The target was a LuxR family transcriptional regulator from Pandoraea.

Target sequence: MEWGRQYARLVEMLDIAARETKSPAIQRSPFVDSRGNVQMDEITKFPIFGFNGKVLGIVTYRHDITRTIPPVRVYQIHRYFHPIAEAIKRSLVFFGADTDFLFLPTEAQIYVFLLRSERYSNKEIARFMGISDRTVECHCATLRNKIVDGDLAHVIHILKRKMSCDENSIQS

Starting nanobody binder, numbered sequentially along its chain: QVQLVESGGGLVQVGGSLRLSCVVSGSVPLYLPMGWYRQAPGKRREMVADIFIDGFTIYAGSVKGRFTISRDNAKKTSYLQMNNVKPEDTGVYYCRLGGVRDYWGQGTQVTVSS

This is the structural model for those sequences.
Amino acid sequence: MEWGRQYARLVEMLDIAARETKSPAIQRSPFVDSRGNVQMDEITKFPIFGFNGKVLGIVTYRHDITRTIPPVRVYQIHRYFHPIAEAIKRSLVFFGADTDFLFLPTEAQIYVFLLRSERYSNKEIARFMGISDRTVECHCATLRNKIVDGDLAHVIHILKRKMSCDENSIQS
Amino acid sequence: QVQLVESGGGLVQVGGSLRLSCVVSGSVPLYLPMGWYRQAPGKRREMVADIFIDGFTIYAGSVKGRFTISRDNAKKTSYLQMNNVKPEDTGVYYCRLGGVRDYWGQGTQVTVSS
């Protein structure tokens, strides 16, 4: 897969950057594995110094940050690697929301759903998507018809619990 | 029918600047991600930069801090501003719309000379 080589090259370039600057080098990048699973990685490389101040080595942290980025970006990185229908299915599974959809939403509808989960107004969603407020309202109505019990708010709640939006639940 | 046309390529001196443009024609959702890839002679095509619907950007490590991607959705155009170019930036630059399997331009040559 071409992306695997580009990702490896990115990791290599970060190693060089950390060595040359003698300071941490950080980069975020989408990653897709051989099974098609998609995530957003944050790659951090820290130089380790010897007694003389020369770089002896590099420590690498690779951290899956997919649950800390906006839901719309999660869909977009899936869409980056997969056809529309597959990207929608994989994203809904990732959000834990797949069983709450009776029918697969269209790409326009999943964008409306995800932007609503990020608390954008219909007017803001229309501007982001380059469509009318009326069209956004129509998509919302259709979404409700595709969701169990028409309960869009509940499905958004499920999605928000899956993302790392509540630090208090981590502590309890 | 969706078509992507790159422009702005050419010869540029080491340390110089160049701005690439990619115009999208046809009926296409404006919310798709846009990006730039490049291919040097004898090398594989590599990602240079991507920009998402919300303005979030991703850069290859080799261009971070030197290149800037932007988009103008009203004009259906993405831009790649290339500053402080290096010989290793030489190659064919391809515009992309959507995922890696969606829409690609035919490419524009950028040649960095000393």
């Amino acid at each position: 897969m071409e992306w695997g080589r580009q990702y490896a090259r990115l990791v290599e370039m970060l190693d060089i950057a950390a060595r040359e600057t003698k300071s941490p080098a950080i980069q975020r990048s989408p990653f897709v594995d051989s099974r098609g699973n998609v995530q957003m990685d944050e790659i951090t490389k820290f130089p380790i110094f010897g007694f003389n101040g020369k770089v002896l080595g590099i420590v690498t942290y690779r951290h899956d940050i997919t649950r800390t980025i906006p839901p719309v970006r999660v869909y977009q990185i899936h869409r980056y690697f997969h056809p529309i229908a597959e990207a929608i299915k994989r994203s809904l599974v990732f959000f834990g929301a797949d069983t709450d959809f009776l029918f697969l939403p269209t790409e326009a509808q999943i964008y409306v759903f995800l932007l609503r989960s990020e608390r954008y107004s219909n007017k803001e969603i229309a501007r982001f998507m380059g469509i009318s407020d009326r069209t956004v309202e129509c998509h919302c109505a259709t979404l409700r018809n595709k969701i169990v019990d028409g309960d869009l708010a509940h499905v958004i709640h499920i999605l928000k619990r899956k993302m790392s939006c509540d630090e208090n639940s981590i502590q309890s | 029918q969706v078509q992507l046309v790159e422009s702005g390529g050419g010869l540029v001196q080491v340390g110089g600047s160049l701005r690439l443009s990619c115009v999208v024609s046809g009926s296409v959702p404006l919310y798709l991600p846009m990006g730039w890839y490049r291919q040097a002679p004898g090398k594989r095509r590599e990602m240079v930069a991507d920009i998402f619907i919300d303005g979030f950007t991703i850069y290859a490590g080799s261009v971070k801090g030197r290149f800037t991607i932007s988009r103008d959705n009203a004009k259906k155009t993405s831009y790649l501003q290339m500053n402080n170019v290096k010989p290793e930036d030489t190659g064919v630059y391809y515009c992309r719309l959507g995922g890696v399997r969606d829409y690609w331009g035919q490419g524009t040559q950028v040649t960095v000379s000393s």

All structures and binding outcomes here were model predictions, and experiments might show otherwise.

The first candidate changed the binder's tyrosine 31 to threonine in CDR1 and phenylalanine 56 to glutamine in CDR2. Relative to the starting design, the pair made the predicted interaction weaker. Tyr31 had rested against the target's Glu107, Tyr111 and Met129, and Phe56 against its Met40 and Arg73. The variant could not be placed reliably, so loss of aromatic packing was only a plausible cause. The starting design remained the running best.

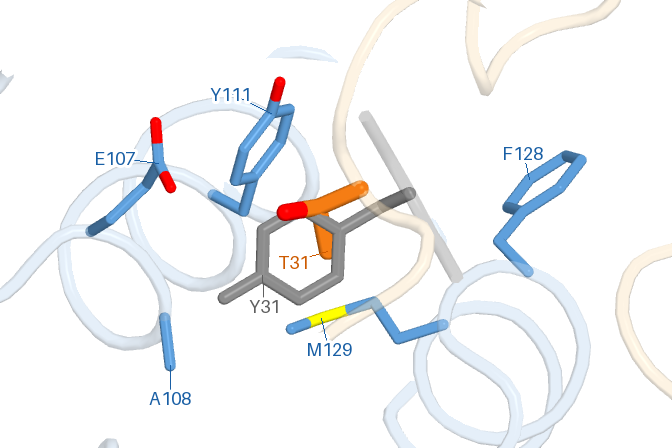
Binder tyrosine 31 to threonine, with the old side chain gray, the new one orange, and target residues including Glu107, Tyr111 and Met129 blue. Here and below, any dashes link polar atoms that lie close in one sampled model; the discussion ignores those that don't recur across predictions.

Binding was next evaluated for tyrosine 31 to tryptophan, which was predicted neither to help nor to hurt. The larger ring still lay against the target's Tyr111 and Met129, exchanged Glu107 for Ala108, and lacked the backbone hydrogen bond to Tyr111. Either aromatic apparently covered this patch adequately, and tyrosine stayed.

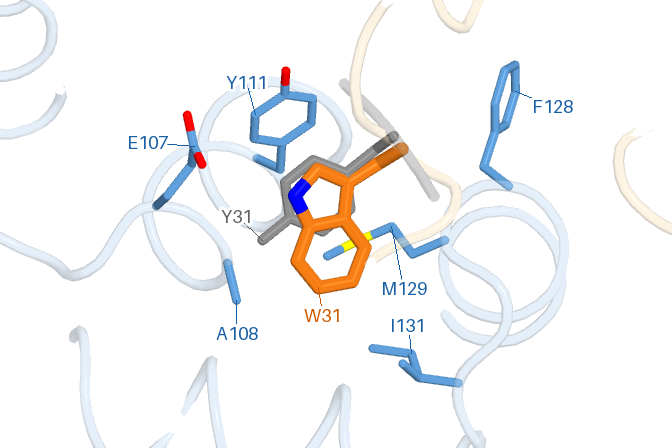
Tyrosine 31 to tryptophan, beside target Glu107, Ala108, Tyr111 and Met129.

Another candidate combined tyrosine 31 to serine with phenylalanine 56 to leucine. According to the structural model, this decreased binding. Again no dependable arrangement of the complex emerged. Removing both rings probably cost too much packing surface, although neither substitution could be singled out, and both were dropped.

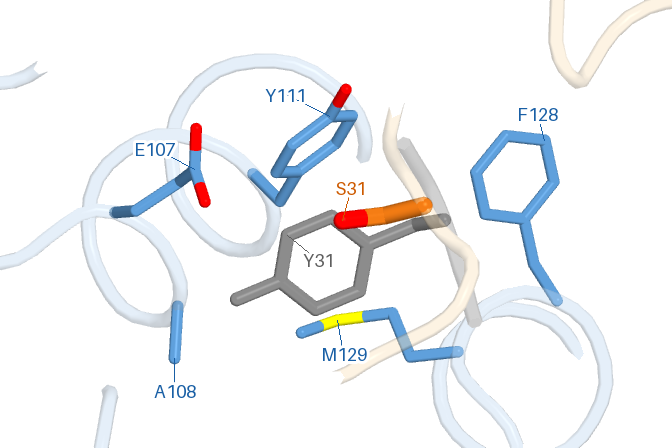
Tyrosine 31 to serine, with target Glu107, Tyr111 and Met129.

In CDR3, valine 100 was changed to aspartate. Of the running best and this variant, the better predicted binder was the variant. Val100 had leaned on the target's Tyr80, whereas Asp100 only grazed its Ile84. The binder shifted, bringing its Leu30, Phe56 and Ile58 against the target's Gly130, Ile77 and Trp3, respectively, while losing hydrogen bonds to target Tyr111 and Tyr80. The gain may therefore have come from repositioning more than from any bond made by aspartate. Asp100 was carried forward.

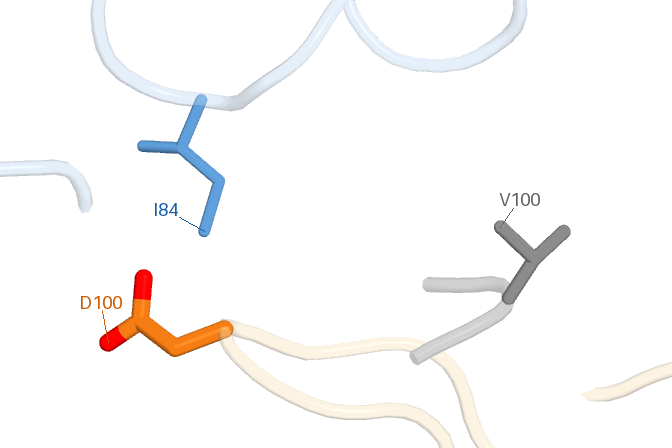
Valine 100 to aspartate near target Ile84, with the old binder superimposed on the new pose.

Valine 28 to isoleucine in CDR1 came together with glycine 98 to arginine in CDR3. With this pair, binding was expected to increase greatly over the running best. Gly98 had scarcely reached the target's Arg79, but Arg98 hydrogen bonded to the backbone of target Arg79 and Tyr80 and lay against Tyr80. Arginine's reach and hydrogen bond donors plausibly outweighed the nearby positive charge of Arg79. Position 28 had no persistent contact before or after, but neither substitution was tested alone, so the credit stayed with the pair. Both were kept.

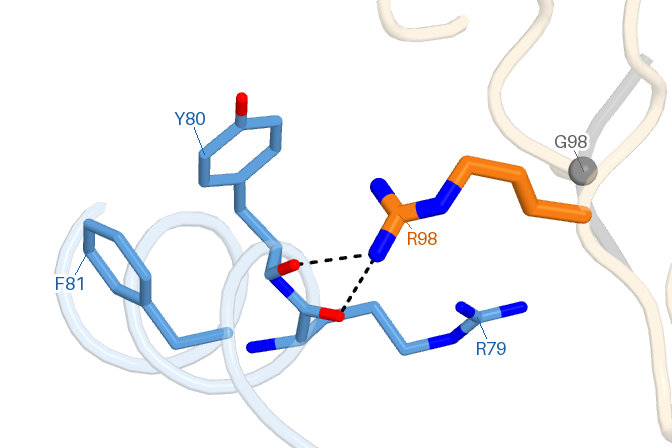
Glycine 98 to arginine, with target Arg79, Tyr80 and Phe81.

Leucine 30 to methionine, placed in CDR1 of the running best, seemed inconsequential for predicted binding. Leucine had brushed the target's Met129 and Gly130, and the more flexible methionine settled against Gly130. That contact apparently added little, and leucine was retained.

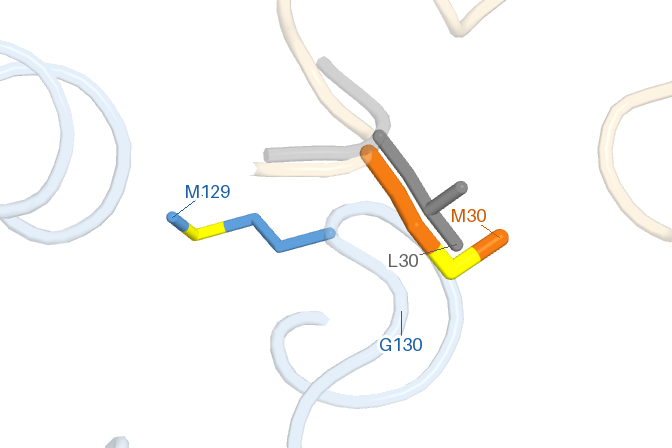
Leucine 30 to methionine, beside target Met129 and Gly130.

Relative to the running best, leucine 32 to isoleucine made the modelled interaction neither stronger nor weaker. This CDR1 residue had made glancing contact with the target's Arg79 and Glu107, and its isomer skimmed only Glu107. With so little contact, the branching of the side chain probably mattered little. Leu32 stayed.

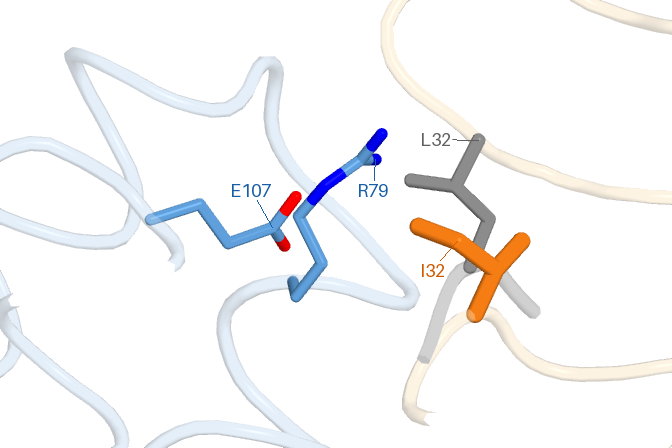
Leucine 32 to isoleucine, with target Arg79 and Glu107.

Binding was then evaluated for phenylalanine 56 to leucine alone, which hurt predicted binding severely. The ring had spanned the target's Met40, Arg73, Gln76 and Ile77, while leucine reached only Arg73. The binder's Arg98 also lost a hydrogen bond to the backbone of target Arg79, and new contacts elsewhere did not compensate. This site appeared to need a broad, flat ring as well as hydrophobicity, and Phe56 was kept.

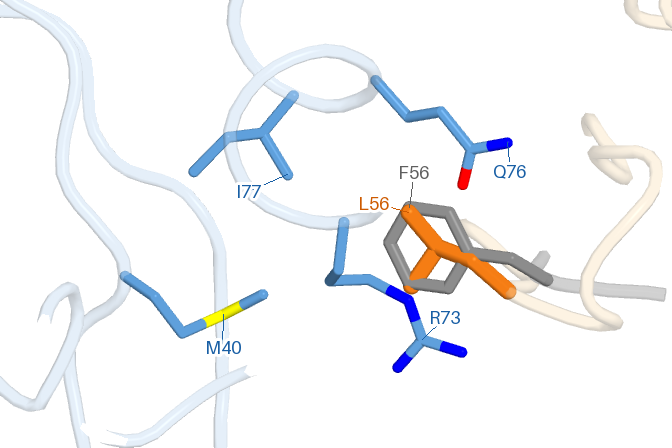
Phenylalanine 56 to leucine, among target Met40, Arg73, Gln76 and Ile77.

The next candidate joined tyrosine 31 to tryptophan with isoleucine 53 to phenylalanine in CDR2. According to the structural model, the pair increased binding. Trp31 covered the same target residues as tyrosine had: Glu107, Ala108, Tyr111 and Met129. Ile53 had met the target's Phe128, whereas Phe53 engaged both Phe128 and Tyr111, and the binder's Ser62 gained a backbone hydrogen bond to target Gln6. Since tryptophan alone had been neutral earlier, aromatic packing at position 53 was the likelier explanation. Both substitutions entered the running best.

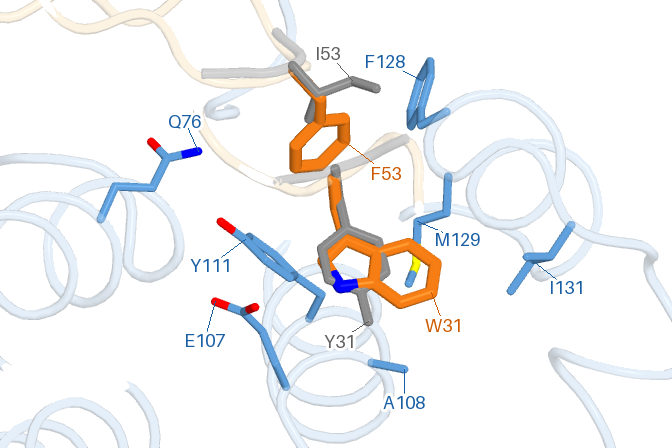
Tyrosine 31 to tryptophan and isoleucine 53 to phenylalanine, with target Glu107, Tyr111, Phe128 and Met129.

Also in CDR2, isoleucine 58 was changed to phenylalanine. Of the two designs, the better predicted binder was the running best. Ile58 had fitted against the target's Trp3, Pro30 and Tyr80, and phenylalanine added Ile77. However, the binder's Met47, Phe56 and Ala60 lost their respective contacts with target Tyr80, Met40 and Gln6. The bulkier ring may have disturbed its neighbours' fit, and it was not adopted.

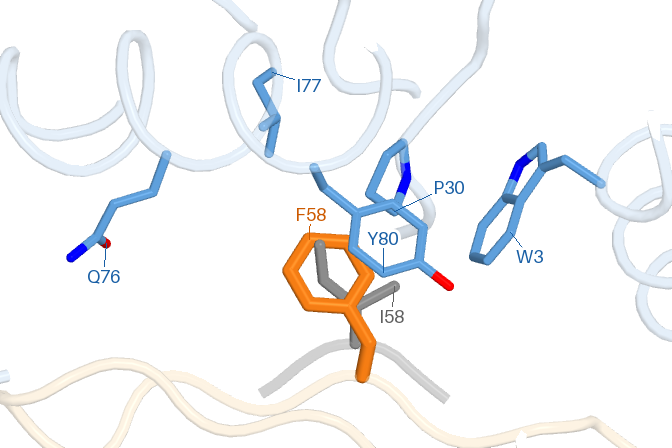
Isoleucine 58 to phenylalanine, among target Trp3, Pro30, Ile77 and Tyr80.

Once tryptophan 31 was changed to phenylalanine, binding was expected to fall far below that of the running best. Tryptophan had covered the target's Glu107, Ala108, Tyr111 and Met129, but the variant gave no trustworthy placement for comparison. Phenylalanine lacks the polar group of tyrosine or tryptophan, which might matter beside Glu107, though the contacts could not establish this. Trp31 remained.

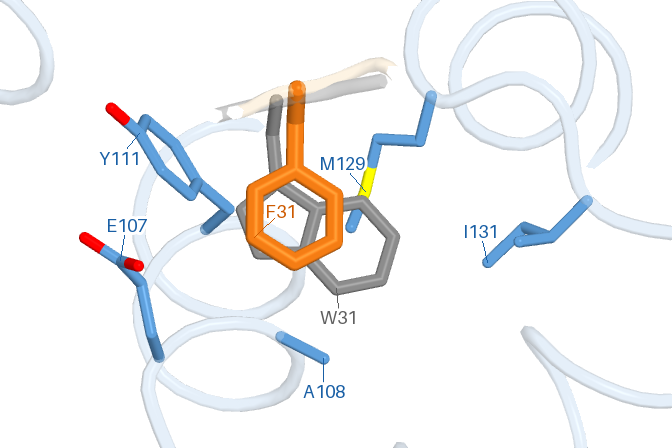
Tryptophan 31 to phenylalanine, overlaid on the earlier design's pose beside target Glu107, Ala108, Tyr111 and Met129.

Glycine 99 to serine in CDR3 appeared to make no difference to computed binding. Both residues only skirted the target's Arg79 and Ile84, so the added hydroxyl apparently found no useful partner. Glycine was retained.

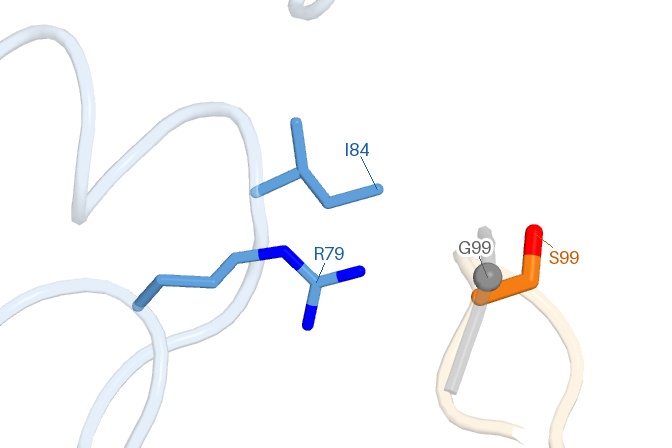
Glycine 99 to serine, near target Arg79 and Ile84.

Relative to the running best, threonine 57 to alanine together with isoleucine 58 to phenylalanine made the predicted interaction weaker. Position 57 in CDR2 held no lasting target contact in either form, and Phe58 met the same target residues as isoleucine. Hydrogen bonds formed to target Glu107 and Tyr80, but the binder's Pro33 and Phe52 lost their packing against target Arg79, as did its Met47 against target Tyr80. The outcome resembled that of Phe58 alone, and the pair was discarded.

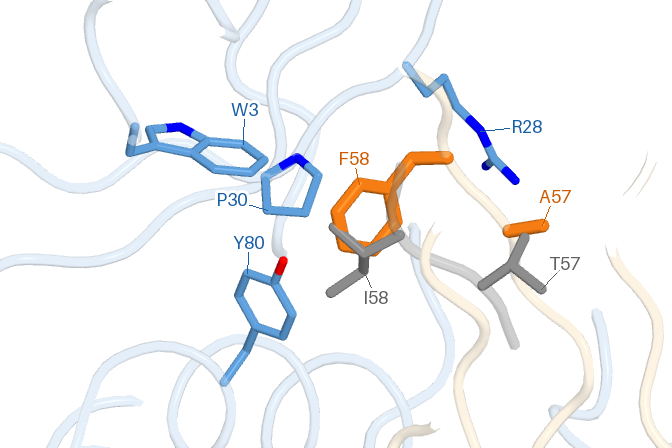
Threonine 57 to alanine and isoleucine 58 to phenylalanine, with target Trp3, Arg28, Pro30 and Tyr80.

Binding was evaluated for phenylalanine 53 to isoleucine, a reversal that was predicted to hurt. Isoleucine kept contact with the target's Phe128 but lost its Tyr111, and the hydrogen bond from binder Ser62 to target Gln6 disappeared. Because Trp31 was unchanged, this isolated the benefit of Phe53, probably its ability to bridge two target rings. Phe53 stayed.

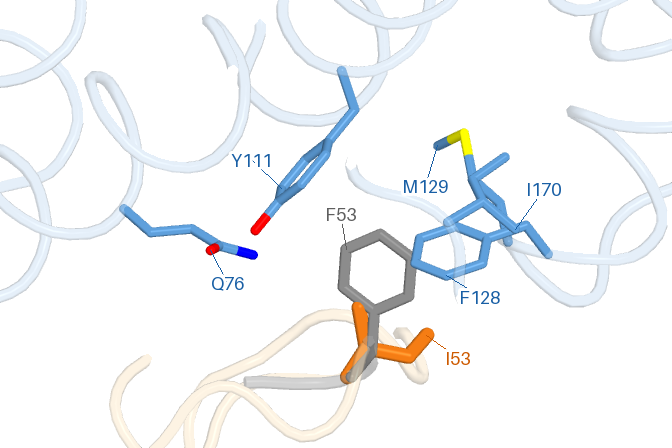
Phenylalanine 53 to isoleucine, beside target Tyr111 and Phe128.

Isoleucine 58 to phenylalanine was also paired with arginine 101 to proline in CDR3. According to the structural model, this sharply decreased binding. Position 58 kept the target's Trp3 and Pro30 but lost Tyr80, and the binder's framework residues Ala60, Gly61 and Ser62 all lost their hold on target Gln6. Neither residue at 101 contacted the target consistently. Proline might have constrained the loop, but its share was uncertain, and neither substitution was kept.

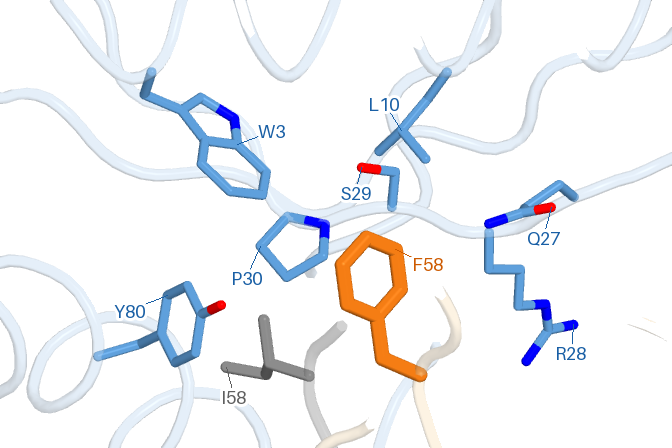
Isoleucine 58 to phenylalanine, with target Trp3, Leu10, Pro30 and Tyr80.

A further candidate carried leucine 30 to serine and isoleucine 58 to phenylalanine. Of the two designs, the better predicted binder was by far the running best. Where leucine had made only light contact, Ser30 hydrogen bonded to the backbone of target Met129, and Phe58 retained target Trp3, Pro30 and Tyr80. Yet the binder's Pro33, Met47 and Ala60 lost packing against target Arg79, Tyr80 and Gln6, respectively. These changes did not fully explain the size of the decline. The pair was set aside.

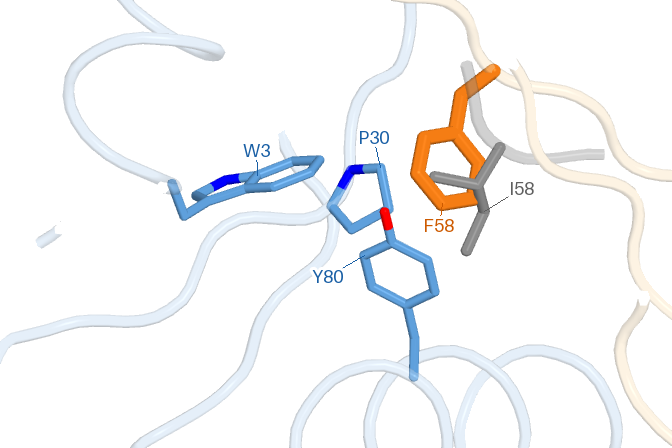
Isoleucine 58 to phenylalanine, beside target Trp3, Pro30 and Tyr80.

The overall best design carried valine 28 to isoleucine, tyrosine 31 to tryptophan, isoleucine 53 to phenylalanine, glycine 98 to arginine and valine 100 to aspartate. Its interface was modelled with confidence, and it was predicted to bind far better than the starting nanobody.

Final sequence: QVQLVESGGGLVQVGGSLRLSCVVSGSIPLWLPMGWYRQAPGKRREMVADIFFDGFTIYAGSVKGRFTISRDNAKKTSYLQMNNVKPEDTGVYYCRLRGDRDYWGQGTQVTVSS

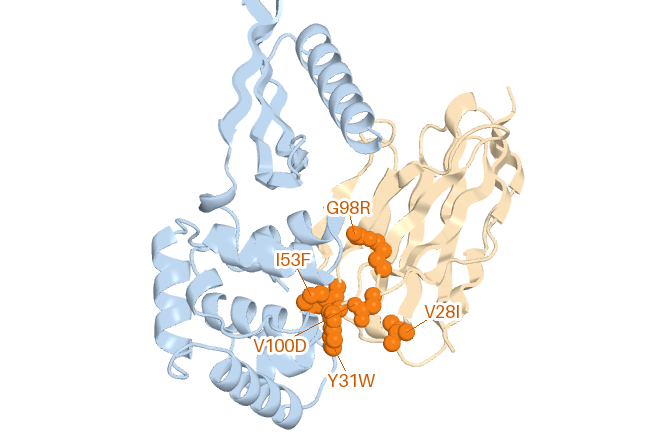
The whole final complex, with the target pale blue, the binder pale orange, and side chains that differ from the start as orange spheres.

For this target, the predictions favored aromatic side chains at three binder positions: tryptophan or tyrosine at 31 against the target's Glu107, Ala108, Tyr111 and Met129; phenylalanine at 53 against its Tyr111 and Phe128; and phenylalanine at 56 across its Met40, Arg73, Gln76 and Ile77. At binder position 58 they preferred the more compact isoleucine, facing target Trp3, Pro30 and Tyr80. In CDR3 they favored aspartate over valine at 100 and, introduced alongside Ile28, an arginine at 98 that reached the backbone of target Arg79 and Tyr80. The binder's Asp54 supplied a salt bridge to target Arg73, although it was never varied.

The predictions argued against phenylalanine at binder position 31, leucine at 56, and removing the rings at 31 and 56 together. They also disfavored every candidate with phenylalanine at 58, each of which lost the contact between binder Ala60 and target Gln6. Modest substitutions at the lightly engaged binder positions 30, 32 and 99 offered no predicted gain.